A minibinder against a Chitinophaga DinB superfamily protein

The starting design is an 81-residue minibinder that rests one helix and one strand against its target, a DinB superfamily protein from an unclassified Chitinophaga. All structures and outcomes here are computed predictions, untested by experiment.

Target sequence: MHYHQLLLSQTQNAYEWANRLIDGIPLDQWDHIPDGIDSNVTWQAGHLLVSYYYHSIMVIAGHQMDVLREVPLKEYGELFTKGTPANTVGKVSAAMLRQHLAIIERKSIGIIETLSEKQLRAPLEPVTPRHPIAHSKLDAIDWNIKHAMWHCGQLAMLKRSINGRLEFAI

Starting design: MKELDVEKAFKNKEPAELSEDLRIIVEELKQYDYEDEDIVIFKDGEDMKVVFKKPKGYLNLDGEKYEIDYEDLKKVVEKFK

Backbone model:
Amino acid sequence: MHYHQLLLSQTQNAYEWANRLIDGIPLDQWDHIPDGIDSNVTWQAGHLLVSYYYHSIMVIAGHQMDVLREVPLKEYGELFTKGTPANTVGKVSAAMLRQHLAIIERKSIGIIETLSEKQLRAPLEPVTPRHPIAHSKLDAIDWNIKHAMWHCGQLAMLKRSINGRLEFAI
Amino acid sequence: MKELDVEKAFKNKEPAELSEDLRIIVEELKQYDYEDEDIVIFKDGEDMKVVFKKPKGYLNLDGEKYEIDYEDLKKVVEKFK
């Protein structure tokens, strides 16, 4: 089995599931923090955006100037990795955040599509701080998938609280 | 490949006069510890803007490639802090 084909398919599936959850919640509800859940859709979508960039773009192929020009990654990093969900309320347009997430997803998939099996086994591009888990590009892409699904669990809880459970049809 | 003269290239420049790309690069580079990092890569499609490996790297500036070292890079970052 080629790791490239599996990683690409699993990345696409993880992004699809995350997007089904966030797109199932109206944009005007994205800031809402439900009682008993210390999170909101704005923070979750933003956190996925910066995590996708870190795990599947920056450590794989370096910083991408086209992304850096279009997506305010410095601001988003501060809001969505260092900041709390409460700190995100009223700070960003949910519509703009969703558009920026799609840009990151397309760039991520595009980069993964170009990788050879040899490149997957290569070390990460240097970053600060060091990646806490991955030792190779394969490891980082694998972690990105797992991390996305981790947050799909949290998004499922948010969705149940706001407007109902996402049903599996399988 | 040319050597960069930071003082000459950026003489009397204010941060607002930098190209958008260079401002973005400088802001990201402020987070790096140059003494401990070997590689910094900024790509623009097939064109790389900055590739840095100790002791030397290069920077694409206005269509020209310059050979740079860590002192050159530090000077650029410090000038526009």

On the binder's second helix, Asp21, Ile24 and Ile25 gather around target Met65, and Glu28 lies against target His63. The binder's first strand runs beside the target, with Ile41 and Lys43 making backbone hydrogen bonds and Phe42 covering target His63, Met65 and Leu68. Binder Asp21 and Asp44 form salt bridges with target Arg69. To one side, binder Glu37 and Ile39 meet the target loop at Thr128 and Pro126. Each variant is made from the best design so far, called the reference, and compared with it. Mutations always refer to binder residues.

Tyr32Leu changes a loop residue that only grazes target His63 and Thr128. The variant scores below the reference, and no reliable binding pose emerges. Such light contacts hardly explain this, though the aromatic ring may help shape the binder's loop.

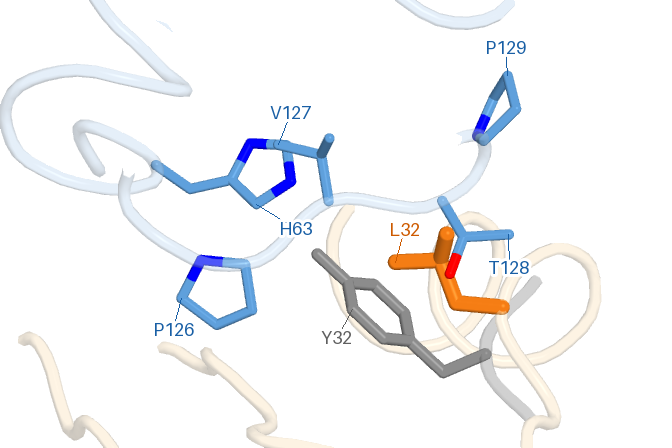
Tyr32Leu overlaid on the reference pose near target His63 and Pro126 to Pro129, with the old side chain gray, the new one orange and target residues blue. These views use one predicted model apiece and draw its polar contacts as dashes; the discussion ignores those that don't recur across predictions.

Asp21Pro replaces a helix residue that lies against target Met65 and pairs with Arg69. The mutation is predicted to destabilize the complex, and the binder's placement becomes uncertain. Proline cannot make the salt bridge, and its lack of an amide hydrogen may also disturb the helix.

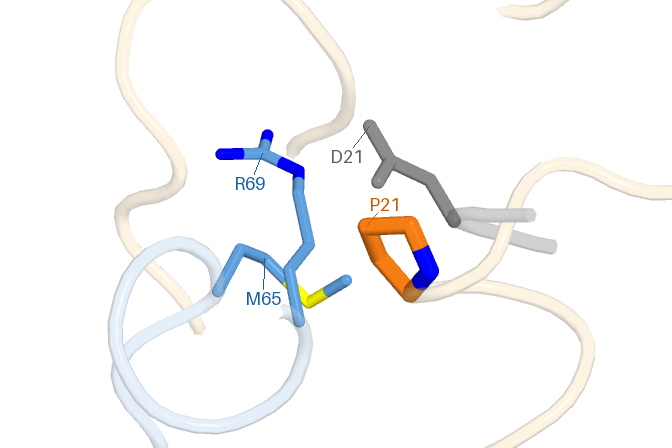
Asp21Pro overlaid on the reference pose, with target Met65 and Arg69.

Ile24Asp alters a side chain nestled among target Met65, Leu68 and Arg69. Predicted binding is weaker, with no dependable pose. Although an arginine is nearby, a carboxylate is probably costly to bury against methionine and leucine.

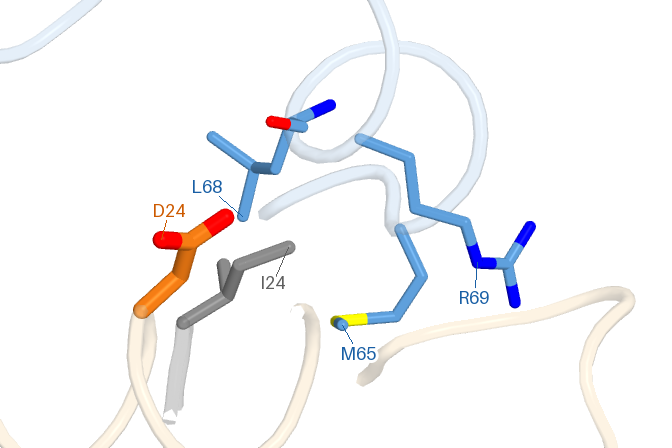
Ile24Asp overlaid on the reference pose, with target Met65, Leu68 and Arg69.

Ile24Asp + Ile41Phe + Lys43Phe combines that mutation with two on the strand. Ile41 touches target Gly62 and bonds to the His63 backbone, while Lys43 makes backbone bonds to His63 and Met65. This variant also scores below the reference and has no clear pose. Ile24Asp is unfavorable alone, so the result says little about either phenylalanine.

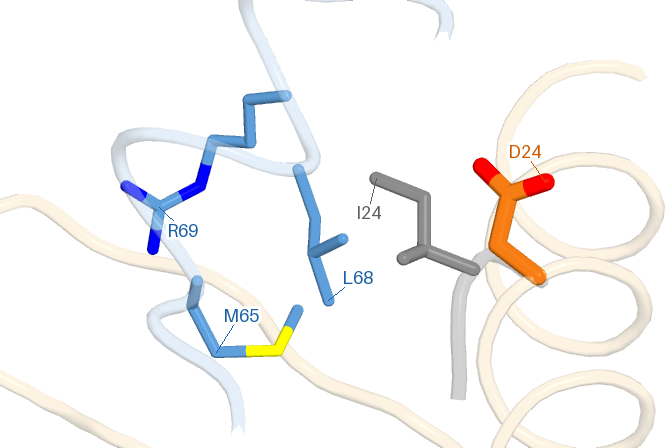
The Ile24Asp mutation of this variant overlaid on the reference pose, with target Met65, Leu68 and Arg69.

Lys30Asp reverses the charge of a helix residue that has no lasting contact with the target. It is predicted to stabilize the complex and becomes the reference. Asp30 makes no steady contact either, but binder Asp38 gains a hydrogen bond to target Thr128. The effect is presumably indirect, perhaps a small shift in the loop after the helix.

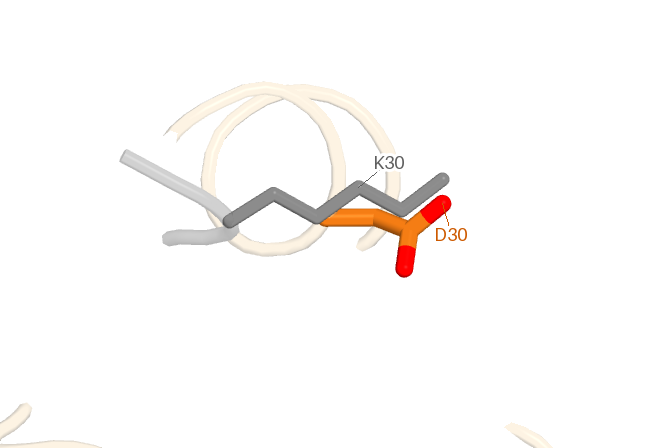
Lys30Asp, with no target residue close enough to be drawn.

Glu28Gly removes a side chain that, in the new reference, both rests on target His63 and hydrogen-bonds to it. Predicted binding is far weaker, and the pose is no longer trustworthy. Glycine likely leaves the histidine uncovered and may loosen the helix too.

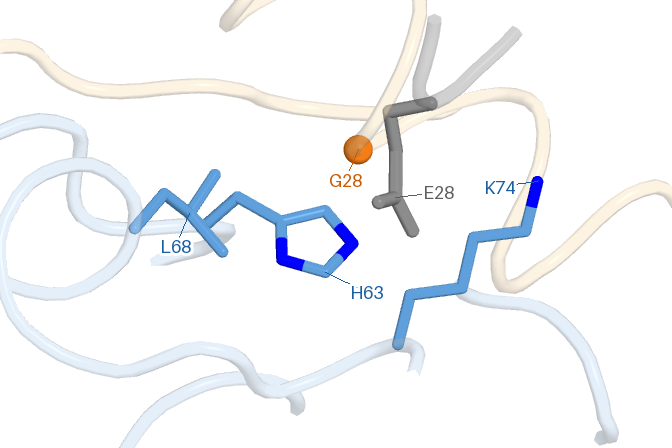
Glu28Gly with target His63, Leu68 and Lys74.

Glu28Asp shortens the same partner of target His63 by one carbon. The variant scores far below the reference, again without a convincing pose. Keeping the charge is evidently not enough, which suggests that this position needs the reach to meet the histidine.

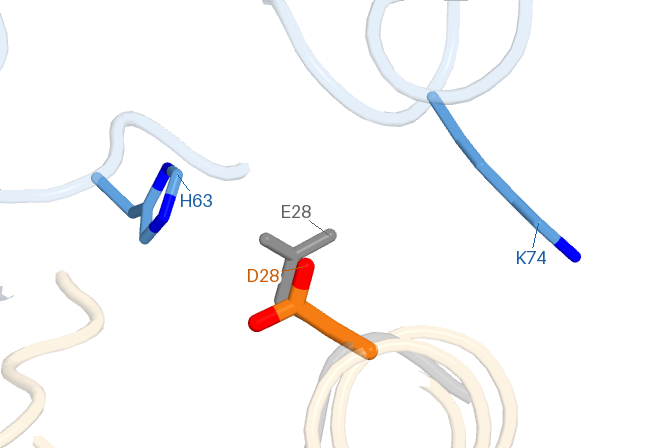
Glu28Asp with target His63 and Lys74.

Glu28Gln + Tyr34Arg + Lys43Phe changes the His63 partner, a loop tyrosine with no steady target contact, and the lysine whose backbone pairs with target His63 and Met65. Together they are predicted to destabilize the complex greatly, leaving its arrangement unresolved. Glutamine keeps the length of glutamate, so either reach alone is insufficient or the other mutations are responsible.

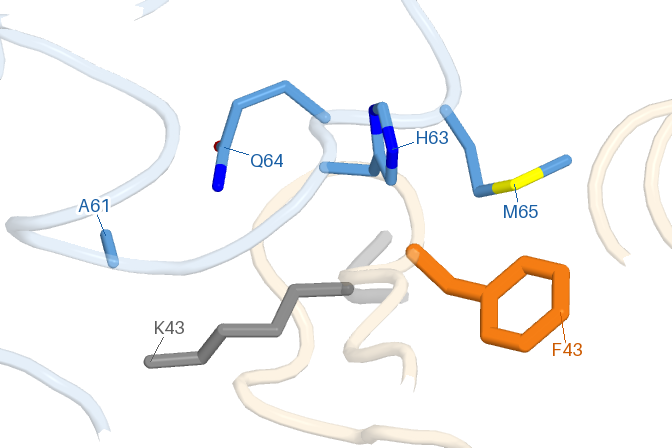
The Lys43Phe mutation of this variant overlaid on the reference pose, with target Ala61, His63, Gln64 and Met65.

Ile41Tyr enlarges a strand residue that now sits against target Gly62, Pro126 and Val127 and bonds to the His63 backbone. Predicted binding is weaker. Tyr41 keeps the backbone bond and the Gly62 contact, but meets Ala61 and Glu125 in place of Pro126 and Val127. Binder Glu28 also loses its hold on target His63. The ring may be too bulky to fit without disturbing contacts elsewhere.

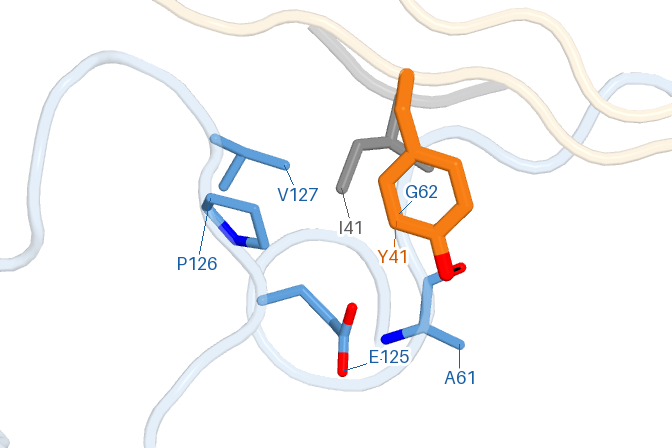
Ile41Tyr with target Ala61, Gly62, Glu125, Pro126 and Val127.

Asp21Asn swaps the acid that touches target Met65 and pairs with Arg69 for a neutral amide. It scores below the reference and yields no reliable pose. Since asparagine is nearly the same shape, the lost charge is the likely cause, an explanation that also fits the proline variant.

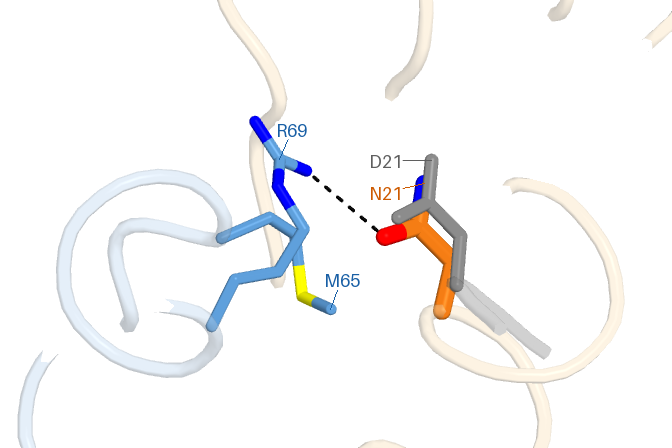
Asp21Asn with target Met65 and Arg69.

Glu28Tyr + Val51Ile + Gly57Leu changes the residue hydrogen-bonded to target His63, along with two strand positions that have no steady target contact. The combination is predicted to stabilize the complex, and all three mutations pass into the reference. Tyr28 gives up the hydrogen bond but lies against both His63 and Leu68, while Ile51 and Leu57 stay off the interface. A broad ring plausibly covers this patch well, but the other two mutations could help the binder's own fold, and none is tested alone.

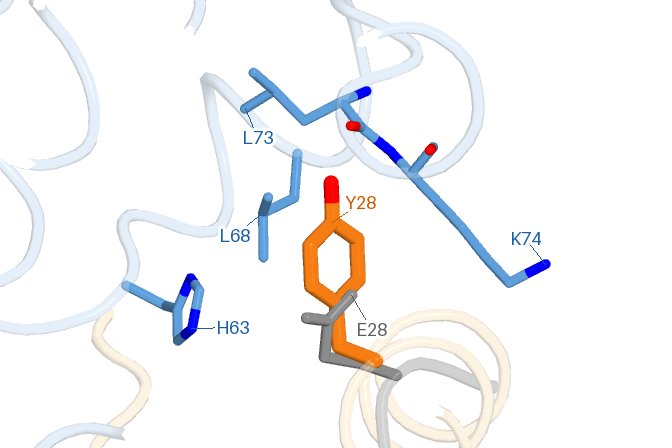
The Glu28Tyr mutation of this variant with target His63, Leu68, Leu73 and Lys74.

Ile25Val + Gln31Glu + Asp44Trp alters Ile25, which touches target Met65, Gln31, which now touches Lys74, and Asp44, which meets Met65 and pairs with Arg69. Predicted binding is much weaker. Val25 and Trp44 still contact Met65, but the salt bridge from position 44 is gone, Glu31 sits near the like-charged target Glu78, and binder Ile41 leaves target Pro126. Lost attraction and added repulsion probably contribute, in unknown shares.

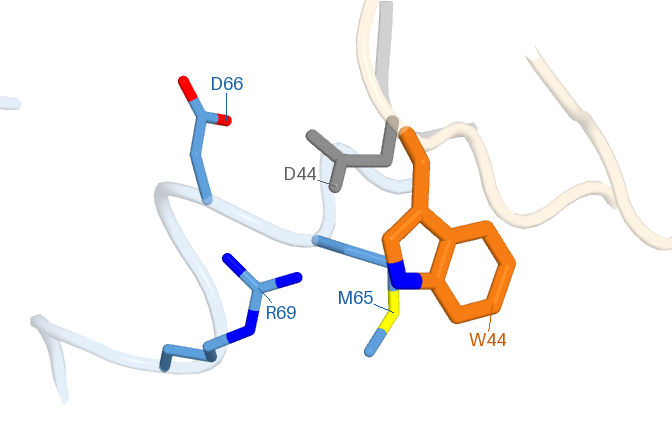
The Asp44Trp mutation of this variant with target Met65, Asp66 and Arg69.

Ile25Val + Glu27Asp + Lys43Leu trims the isoleucine on target Met65, shortens a glutamate that just brushes Lys74, and replaces the lysine that makes backbone bonds to His63 and Met65. The variant scores far below the reference, and its placement is uncertain. Leucine can in principle make the same backbone bonds, so thinner packing on Met65 or the loss of the lysine side chain may matter, but the causes cannot be separated.

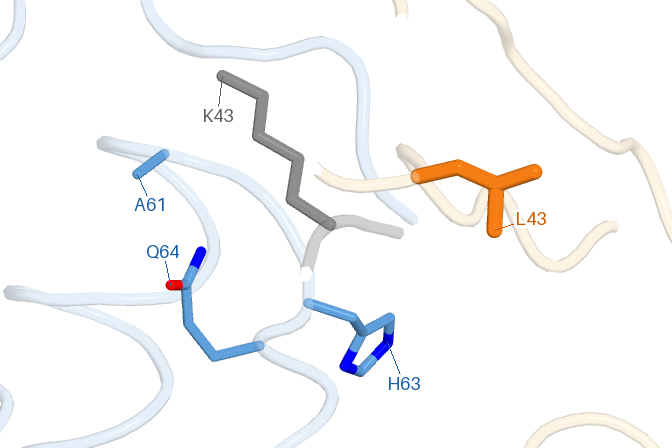
The Lys43Leu mutation of this variant with target Ala61, His63 and Gln64.

Glu3Lys reverses a charge near the binder's N-terminus, where there is no steady contact with the target. Predicted binding is stronger, and the mutation is carried into the reference. Lys3 also stays off the interface, so the contacts do not explain the gain.

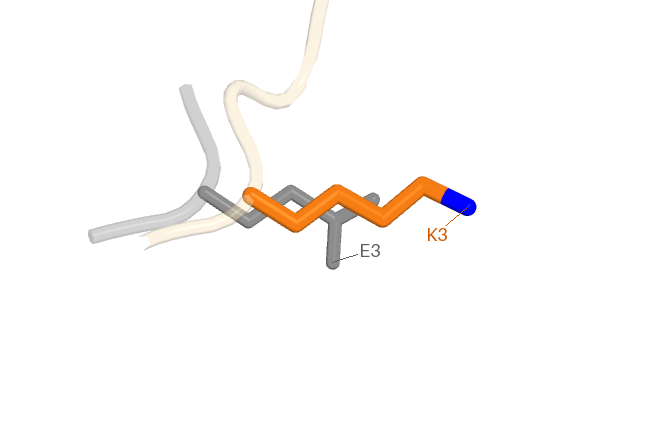
Glu3Lys, with no target residue near enough to be drawn.

Ile24Val + Ile25Val + Phe42Thr shrinks three hydrophobic residues around target Met65, with Ile24 also touching Leu68 and Arg69, and Phe42 touching His63 and Leu68. The set is predicted to destabilize the complex severely, and no dependable pose remains. The smaller side chains probably leave the center of the interface underfilled, though no single one can be blamed.

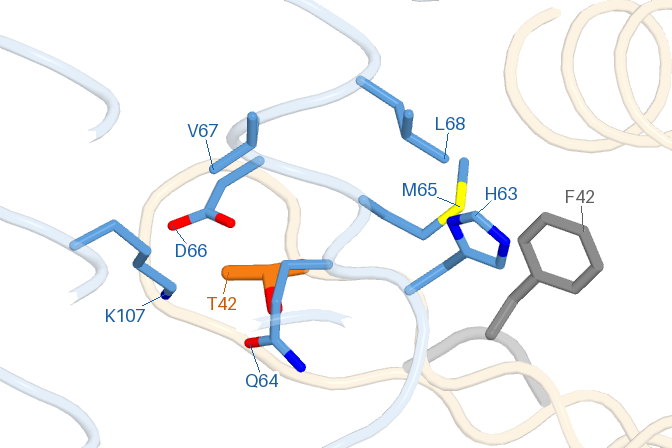
The Phe42Thr mutation of this variant overlaid on the reference pose, with target His63 to Leu68 and Lys107.

Ile41Tyr is tried on the updated reference, where the isoleucine touches target Pro126 and bonds to the His63 backbone. It scores below the reference here too. Tyr41 keeps both interactions and binder Tyr28 regains a contact with target Leu68 that the reference lacks, but binder Lys43 loses a hydrogen bond to the backbone of target Ala61. As before, the larger ring seems to be accommodated at the expense of another contact.

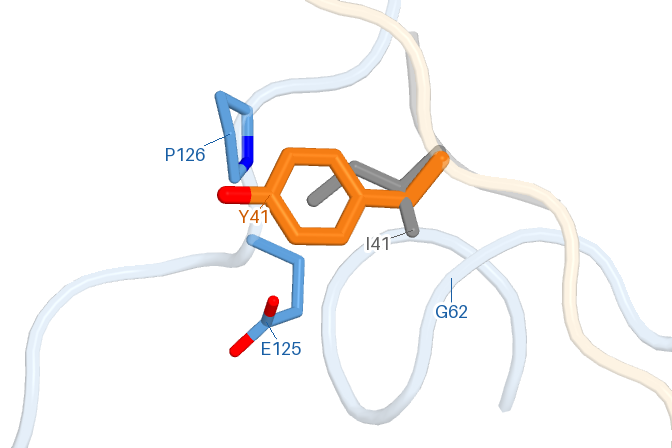
Ile41Tyr with target Gly62, Glu125 and Pro126.

The best design overall carries Glu3Lys + Glu28Tyr + Lys30Asp + Val51Ile + Gly57Leu. It scores far above the starting design, and its interface is predicted with confidence. Of the mutated residues, only Tyr28 steadily touches the target.

Final design: MKKLDVEKAFKNKEPAELSEDLRIIVEYLDQYDYEDEDIVIFKDGEDMKVIFKKPKLYLNLDGEKYEIDYEDLKKVVEKFK

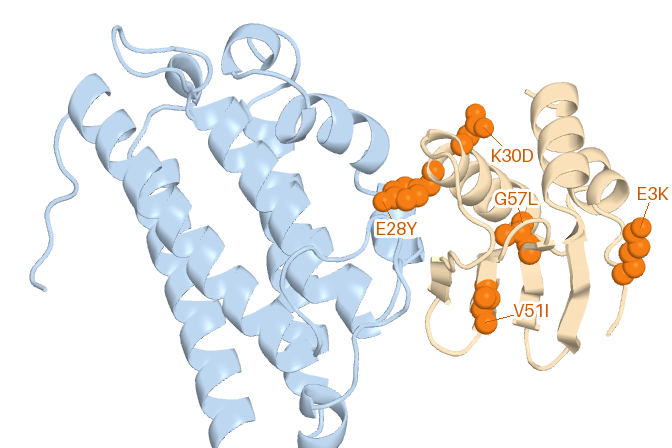
The whole final complex, with the target pale blue, the binder pale orange and side chains that differ from the start as orange spheres.

For this target, the predictions favor full-sized hydrophobic side chains around its Met65 and Leu68, supplied by binder Ile24, Ile25 and Phe42, with acids at binder positions 21 and 44 to pair with target Arg69. The evidence is most direct for Asp21 and Ile24, which are tested singly. Target His63 appears to want a side chain from position 28 that reaches and covers it, tyrosine in the best design. The binder strand should keep its backbone bonds to target His63 and Met65, with isoleucine preferred over tyrosine at 41 and lysine retained at 43. At the rim, binder Tyr32, Tyr34, Asp38 and Ile39 line the target loop from Pro126 to Pro129, and Gln31 meets target Lys74.

The predictions argue against an acid at binder position 24, losing the charge at 21, glycine or aspartate at 28, leucine at 32, and shrinking the hydrophobic cluster. More tentatively, they discourage an acid at 31, near target Glu78, and losing the acid at 44. Positions away from the interface, such as 3 and 30, can also improve predicted binding, for reasons the contacts leave unclear.